Q: What is the target, and where does the binder sit?

A: It is a bacterial Fe-S metabolism associated domain-containing protein, possibly just one domain of it. A nanobody is modelled against a site of helices and loops, where hydrophobic side chains lie among lysines and an arginine. All structures and binding outcomes here come from computation, with nothing measured.

Q: The target sequence is: MTFDEKIKEYKEHIEVLKDIDKLEVYQWLIGLGKKLTDDSLSETKHTEDNRVSRCQFDLFVDKEDNKFKAWSNAMIAAGYAYILVDIFNSMTEEEFMNTTVEDFKKMKLDEMLTMNRQTGFYQMIEMMLNKS

The starting nanobody, numbered sequentially along its chain, is: QVQLQESGGGLVQAGGSLRLSCAVSGSTSGIIYTGWYRQAPGKQREFVASIVFLGYTSYRDSVKGRFTISRDNAKNTVYLQMNSLKPEDTAVYYCNAEVLSPVKGEPPYDYWGQGTQVTVSS

Folding the sequences together gives this model.
């Protein structure tokens, strides 16, 4: 599945759930957060350099074994971290080099998050783009 | 609209216990998340514990095993049971709720209480 196809699928899924019942979006995010724990960032990497500091929860992101991984002590943050980890790990090297934070903003994958959570969401994207 | 009122703070000796309450009133049907945060003088506000609408709980590592968050749906009240208190737990404790907007296309709203002081003496 290409990077563009994966983005499109996430965006479409979010829109469908929001139209049915906004609570379904959050139930889905919590379920994704549980999936994050299956292959989460090692505890040794829960360091201040890896912290998404604008997130009021503990949220860490780094690369392990040539893959992005994340960890959070909060279910909703773990949910959106799973989305970002899944997207970034699907990118080719060329896509990674050519994609910017502004491109992610145009995708509007954060519309279901509170404004406070959106700040952490985009900081995580910035950090991931800088960890090539 | 949702209003949050914290209570149960106070002065306690190290090793003691307190139970904080967060009473939630107003339009409570859209609450997806309720959490406790704390802020010590000169420090940033930090996450302590949370409970989502499905009942899953999360804790800051430094309080896990000592603090327990719970919810009484009949009273629309969320509790933070704080045991084995330490001087470093001294802070103003804030209740937070995230509530779905009834307006299509709007993100959910954050609501905050005014805080309750917890002071742990050595």
């Amino acid at each position: 599945m290409t990077f563009d196809e994966k983005i499109k699928e996430y965006k479409e899924h979010i829109e469908v759930l929001k139209d049915i019942d906004k609570l379904e979006v959050y139930q889905w995010l919590i379920g994704l957060g549980k999936k994050l724990t299956d292959d989460s960032l090692s505890e040794t990497k829960h360091t201040e350099d890896n912290r998404v500091s604008r997130c009021q929860f503990d949220l860490f992101v780094d690369k392990e074994d040539n893959k992005f991984k994340a960890w959070s002590n909060a279910m909703i943050a773990a949910g959106y971290a799973y989305i970002l980890v899944d997207i970034f790990n699907s990118m080719t090297e060329e896509e990674f080099m050519n994609t910017t934070v502004e491109d992610f903003k145009k995708m509007k994958l954060d519309e279901m998050l509170t404004m406070n959570r959106q700040t952490g969401f985009y900081q995580m994207i910035e950090m991931m783009l800088n960890k090539s | 609209q949702v209003q949050l009122q914290e209570s149960g703070g106070g002065l306690v000796q190290a090793g003691g216990s307190l139970r904080l309450s967060c009473a939630v009133s107003g339009s409570t049907s859209g609450i997806i998340y309720t959490g406790w945060y704390r802020q010590a003088p000169g420090k940033q506000r930090e996450f302590v514990a949370s409970i989502v609408f499905l009942g899953y709980t999360s804790y800051r590592d430094s309080v896990k095993g000592r603090f327990t968050i719970s919810r009484d749906n009949a009273k629309n009240t969320v509790y933070l049971q704080m045991n084995s208190l330490k001087p470093e737990d001294t802070a103003v404790y804030y209740c937070n709720a995230e509530v779905l907007s009834p307006v299509k296309g709007e993100p959910p709203y954050d609501y905050w209480g005014q805080g309750t002081q917890v002071t742990v003496s050595s």

The first candidate has Y33W and F53M. What do the original residues touch?

A: The binder's Tyr33 in CDR1 rests on target Phe57 and Ile76, and its Phe53 in CDR2 on Leu23, Tyr26 and Gln27. Predicted binding is far weaker, with no reliable pose. Either substitution could be responsible.

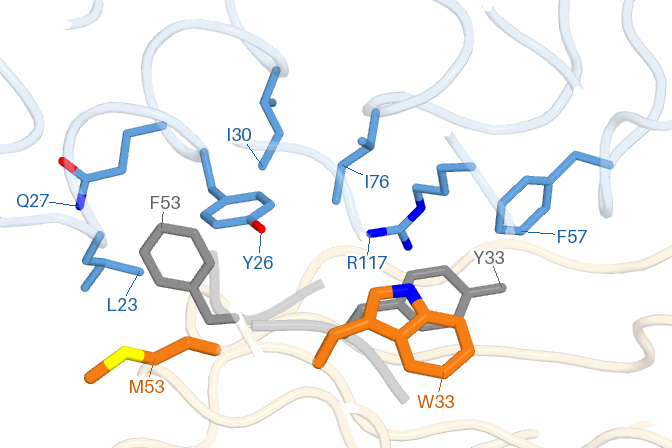
F53M and Y33W near Tyr26 and Phe57, with old side chains gray, new ones orange and target residues blue. These views use one predicted model apiece and draw its polar contacts as dashes; some don't hold up in repeat predictions, and the text doesn't count them.

Q: What about Y56G in CDR2?

A: Tyr56 lies against target Ile30, Lys34 and Met75, hydrogen-bonding to the lysine. The substitution is predicted to be severely damaging. No convincing complex forms, plausibly because glycine offers neither packing nor a polar side chain.

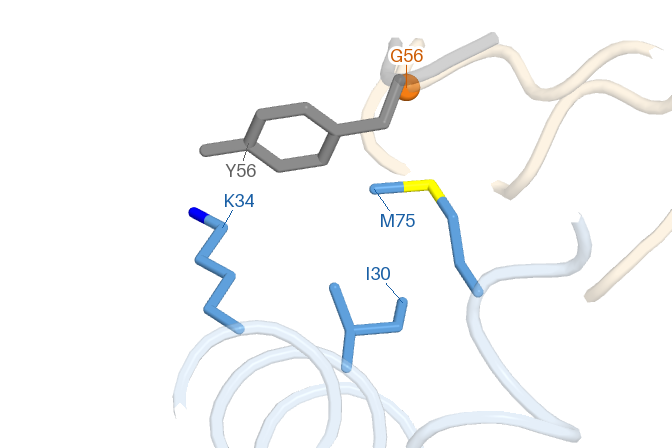
Y56G beside target Ile30, Lys34 and Met75.

Q: And Y33W with L54N and V103E?

A: Besides Tyr33, this replaces Leu54, against target Gln27 and Ile30, and CDR3's Val103, whose backbone bonds to Lys22. It is predicted to bind better and becomes the template, the basis for further substitutions. Trp33 meets target Phe57 and Arg117, Asn54 hydrogen-bonds to Gln27, and Glu103 keeps the backbone bond. Credit cannot be divided, but tryptophan's acceptance here casts suspicion on F53M earlier.

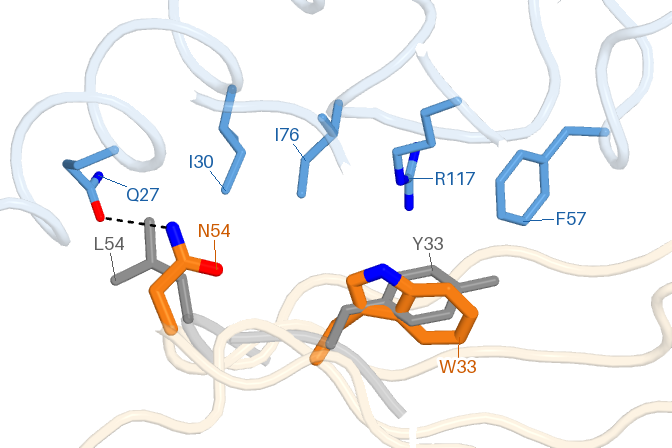
Y33W and L54N with target Gln27, Phe57 and Arg117.

Q: What follows from W33E and D110E?

A: Trp33 contacts target Phe57 and Arg117, while Asp110 in CDR3 touches Thr114. The pair is predicted to be advantageous and carries forward. Glu33 forms a salt bridge with Arg117, whereas Glu110 only grazes Asn116, so charge pairing is the likelier explanation.

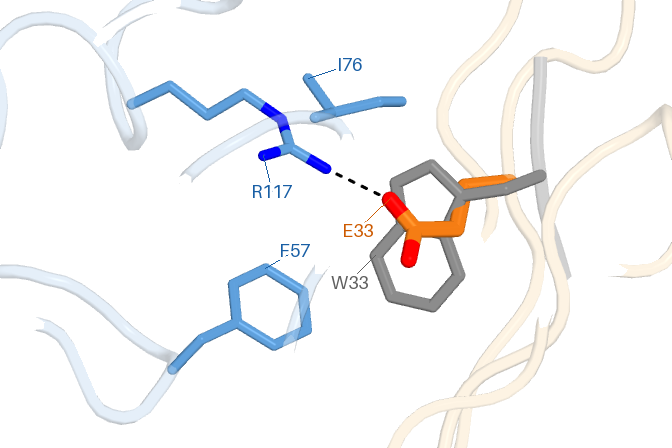
W33E near target Phe57 and Arg117.

Q: How do Y56D and S58D fare?

A: Tyr56 covers target Ile30, Lys34 and Met75; Ser58 touches Ala74 and bonds to Asn73's backbone. Predicted binding is weaker. Asp56 retains only Met75, and Asp58 bonds to Met75's backbone instead. That exchange apparently does not pay in this template.

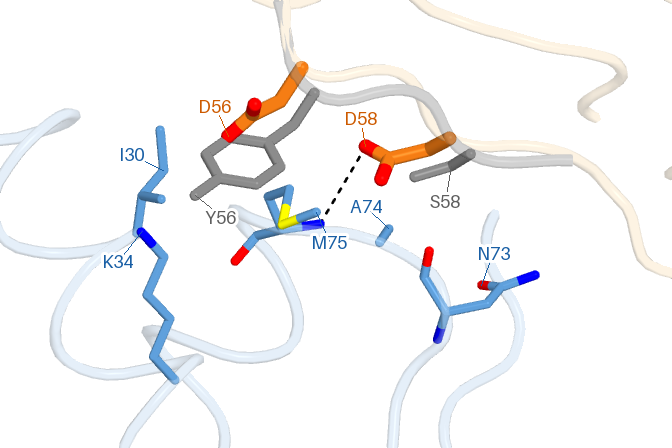
Y56D and S58D near target Lys34, Asn73 and Met75.

Q: What of F53P with K104P?

A: Phe53 sits on target Leu23, Tyr26 and Gln27, while Lys104 skims Asp19 and Lys22. This candidate is predicted to bind much worse. Pro53 holds no lasting contact and Pro104 hardly reaches Lys22. Losing the aromatic ring is a likely cause, though prolines can also distort loops.

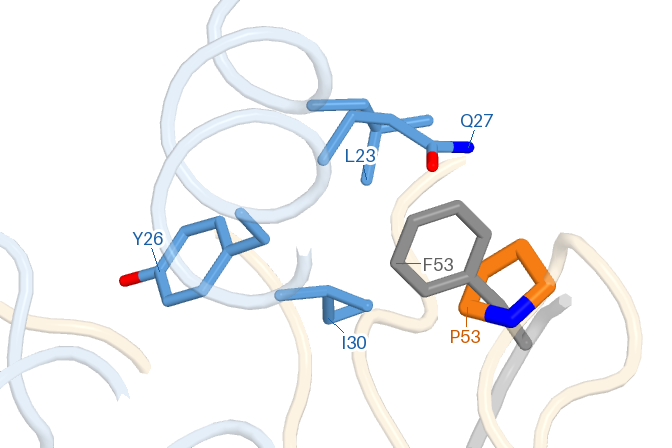
F53P facing target Leu23, Tyr26 and Gln27.

Q: And S58D alone?

A: Ser58 again starts on target Ala74 and Asn73's backbone. The substitution is predicted to be damaging. Asp58 keeps Ala74 and moves its hydrogen bond to Met75's backbone, perhaps too little compensation here for confining a charge.

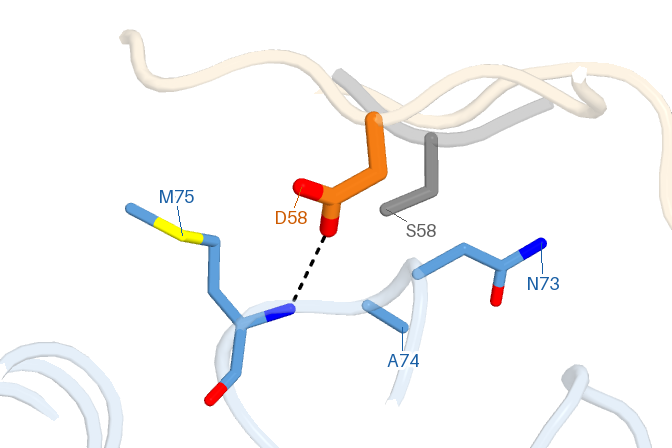
S58D beside target Asn73, Ala74 and Met75.

Q: What do I32L, S50T and E103A do?

A: Ile32 leans on target Tyr26, while Ser50 and Glu103 only brush Phe57 and Lys22, respectively. Predicted binding is weaker. Yet Leu32 adds target Ile76, Thr50 settles against Phe57, and Ala103's backbone bonds to Lys22, so the contacts do not explain it.

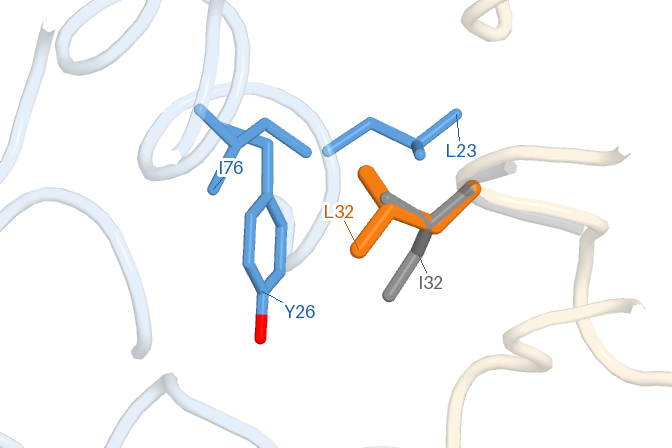
I32L near target Tyr26 and Ile76.

Q: How about L100D, S101N and P108T in CDR3?

A: Leu100 touches target Lys22, Leu23 and Tyr26, Ser101's backbone bonds to Lys22, and Pro108 lies along Met112, Leu113 and Thr114. The trio is predicted to be very damaging. The backbone bond survives, but Asp100 keeps only Lys22 and Thr108 only Thr114. Two polar replacements beside hydrophobic surface may be too costly.

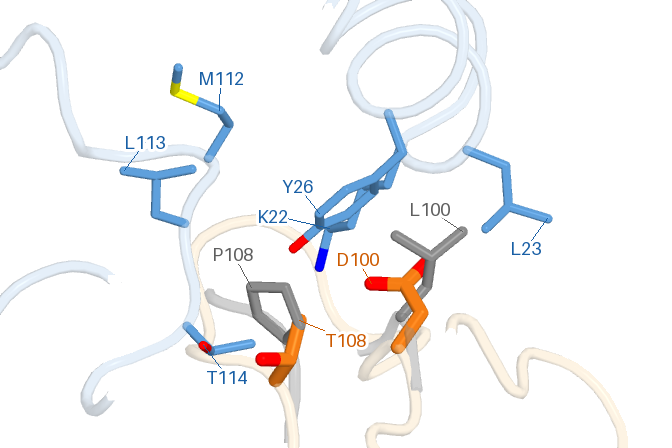
L100D and P108T with target Lys22, Tyr26 and Thr114.

Q: And G105I with P108A?

A: Gly105 has no regular partner, and Pro108 spans target Met112 to Thr114. The pair is predicted to be tolerated, with little change, so the template stays. Ile105 finds no partner either, and Ala108 just grazes Tyr26 and Thr114, suggesting that proline's packing is not essential.

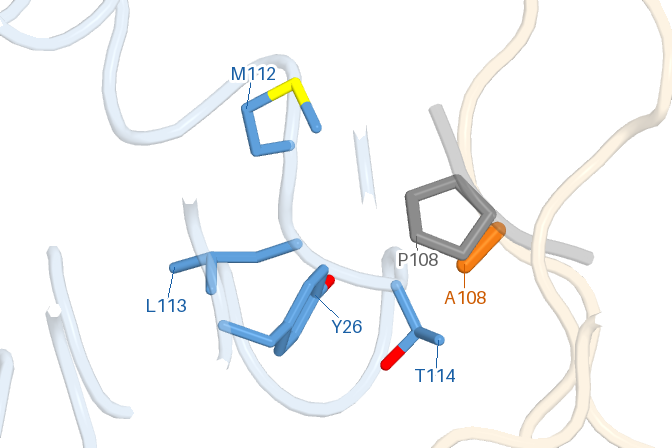
P108A near target Tyr26, Leu113 and Thr114.

Q: What happens with V52Y in CDR2?

A: Val52 scarcely reaches target Ile30 and Ile76. Predicted binding is far stronger, making this the template. Tyr52 nestles against Ile30, Met75 and Ile76 and hydrogen-bonds to Met75's backbone. Its ring probably fills space that valine leaves empty, while its hydroxyl anchors it.

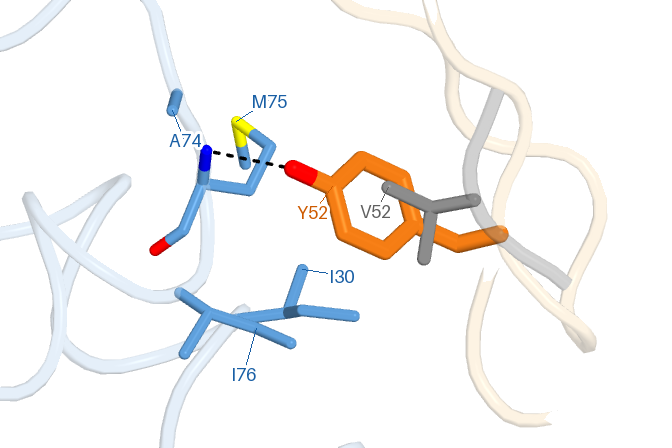
V52Y among target Ile30, Met75 and Ile76.

Q: What about Y52V, S58D and E106R?

A: Tyr52 holds those contacts, Ser58 bonds to target Asn73's backbone, and Glu106 lightly touches Glu111. The candidate is predicted to bind far worse. Val52 barely meets the isoleucines, Asp58 rests on Ala74, and Arg106 has no stable partner. Removing the tyrosine probably explains much of this.

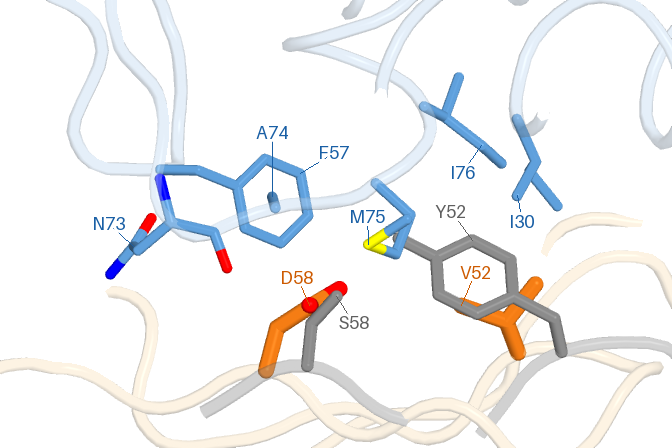
Y52V and S58D near target Ile30, Ala74 and Ile76.

Q: And Y56D, S58D and L100V together?

A: Tyr56 contacts target Ile30, Lys34 and Met75, Ser58 bonds to Asn73, and Leu100 touches Lys22, Leu23 and Tyr26. The set is predicted to be advantageous and becomes the template. Asp56 forms a salt bridge with Lys34, Asp58 bonds to Met75's backbone, and Val100 keeps only Lys22. Binder Tyr52 gains a bond to Ile76's backbone. The same aspartates were unfavorable earlier; Tyr52 may now supply the packing they lack, though Val100 could also contribute.

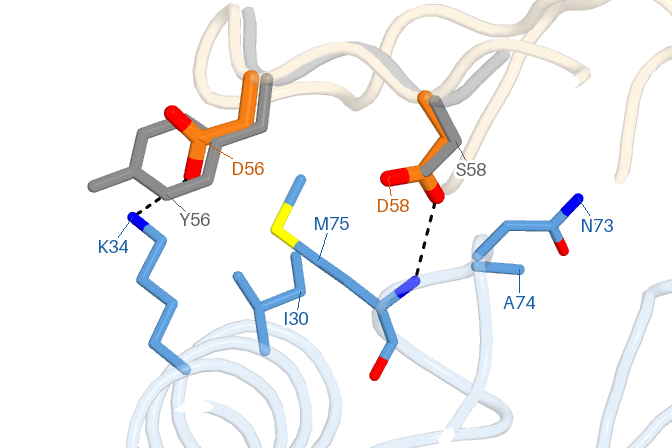
Y56D and S58D with target Lys34, Ala74 and Met75.

Q: How do D56Q, T57R and E110D compare?

A: Asp56 pairs with target Lys34 and touches Met75, Thr57 skims Met75, and Glu110 contacts Thr114 and bonds to Asn116. Predicted binding is weaker. Gln56 keeps only Met75, Arg57 adds nothing, and Asp110 bonds to Thr114 instead. The lost salt bridge is a plausible cause.

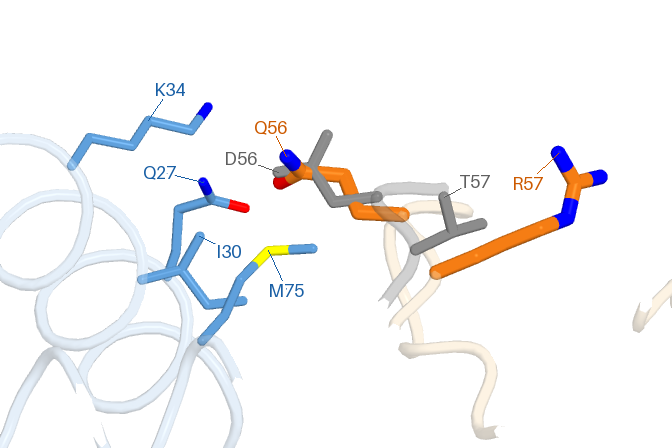
D56Q and T57R near target Lys34 and Met75.

Q: What of G30N and P108L?

A: Gly30 in CDR1 brushes target Leu23, and Pro108 covers Met112 to Thr114. This is predicted to bind worse. Both replacements keep those partners, though binder Glu110 slips off Thr114. The contacts leave the cause unclear.

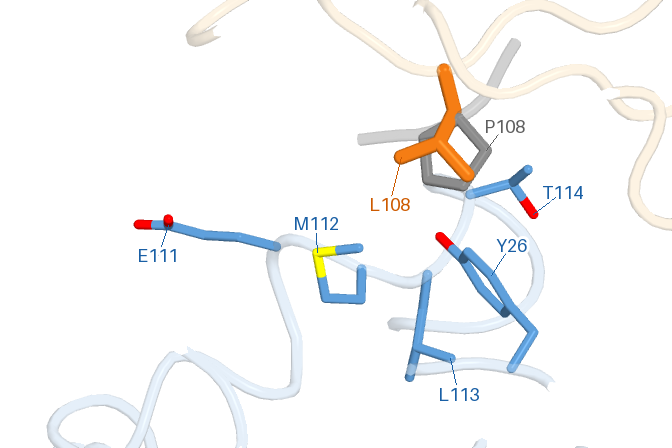
P108L along target Met112, Leu113 and Thr114.

Q: And T57W?

A: Thr57 has only slight contact with target Met75. Predicted binding is essentially unchanged, and the template stands. Trp57 hardly touches Met75 either, so its bulk probably points away from the interface.

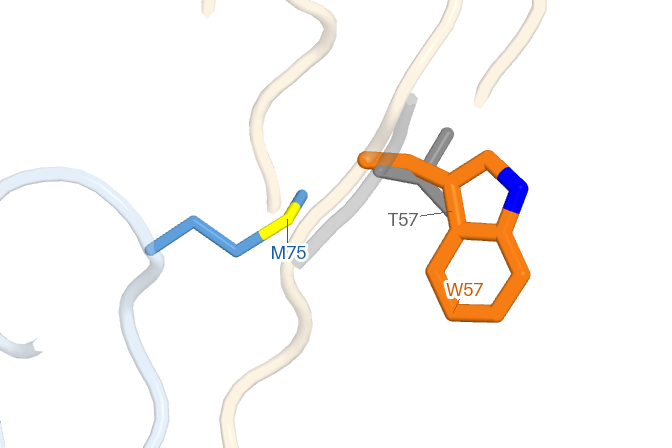
T57W beside target Met75.

Q: What do Y52F, D56F and P108L give?

A: Tyr52 bonds to the backbone of target Met75 and Ile76, Asp56 pairs with Lys34, and Pro108 covers Met112 to Thr114. The combination is predicted to be severely damaging. Both phenylalanines touch Ile30 and Met75, and Leu108 trades Met112 for Tyr26. The hydrogen bonds and salt bridge vanish, suggesting that hydrophobic contact alone cannot replace them.

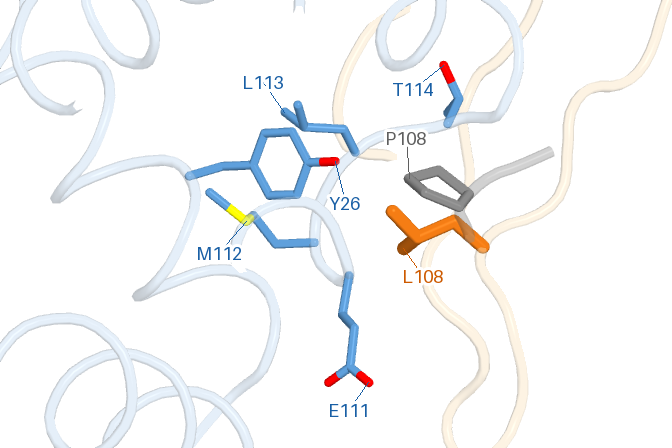
P108L near target Tyr26, Leu113 and Thr114.

Q: And I31L, T57S and D58G?

A: Ile31 grazes target Leu23 and Thr57 grazes Met75, while Asp58 touches Ala74 and bonds to Met75's backbone. Predicted binding is weaker. Leu31 and Ser57 remain peripheral, Gly58 barely reaches Asn73, and binder Tyr52 loses its Ile76 bond. Asp58 may help organize this patch.

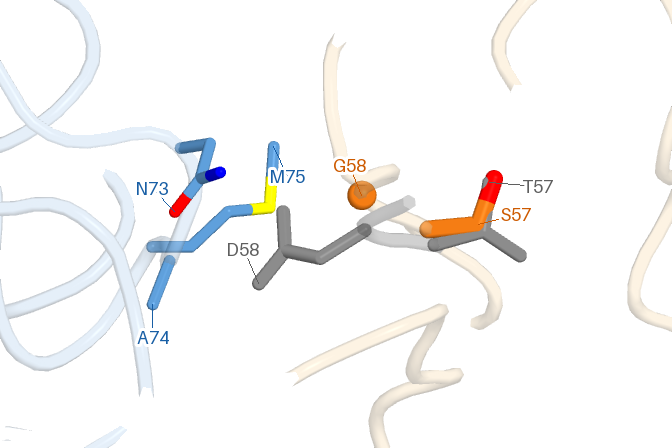
D58G and T57S near target Asn73, Ala74 and Met75.

Q: Which candidate is best overall?

A: The one carrying Y33E, V52Y, L54N, Y56D, S58D, L100V, V103E and D110E. It has a confidently modelled interface and is predicted to bind far better than the start.

Its sequence is: QVQLQESGGGLVQAGGSLRLSCAVSGSTSGIIETGWYRQAPGKQREFVASIYFNGDTDYRDSVKGRFTISRDNAKNTVYLQMNSLKPEDTAVYYCNAEVVSPEKGEPPYEYWGQGTQVTVSS

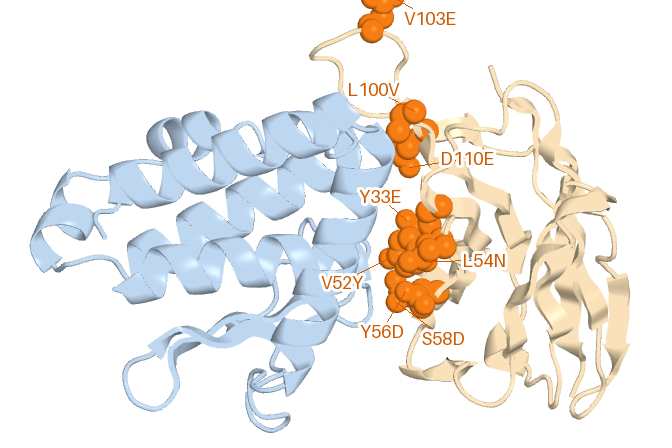
The final complex, with the target pale blue, the binder pale orange and side chains that differ from the start as orange spheres.

Q: What does this target want from a binder?

A: The predictions favor an aromatic core in CDR2: Tyr52 among target Ile30, Met75 and Ile76, with its hydroxyl bonding to the backbone, and Phe53 on Leu23, Tyr26 and Gln27. Around it they favor polar partners, with binder Glu33 and Glu98 at target Arg117 and Asn54 at Gln27. Binder Asp56, at target Lys34, and Asp58, at Met75's backbone, are favored only alongside Tyr52 and Val100. CDR3 adds backbone bonds to target Lys22, a nonpolar side chain at 100, and Pro108 near Thr114, where alanine also appears acceptable.

The predictions disfavor shrinking position 52, removing the ring at 53, glycine at 56, making 100 and 108 polar together, and trading the interface's hydrogen bonds and salt bridges for hydrophobic bulk.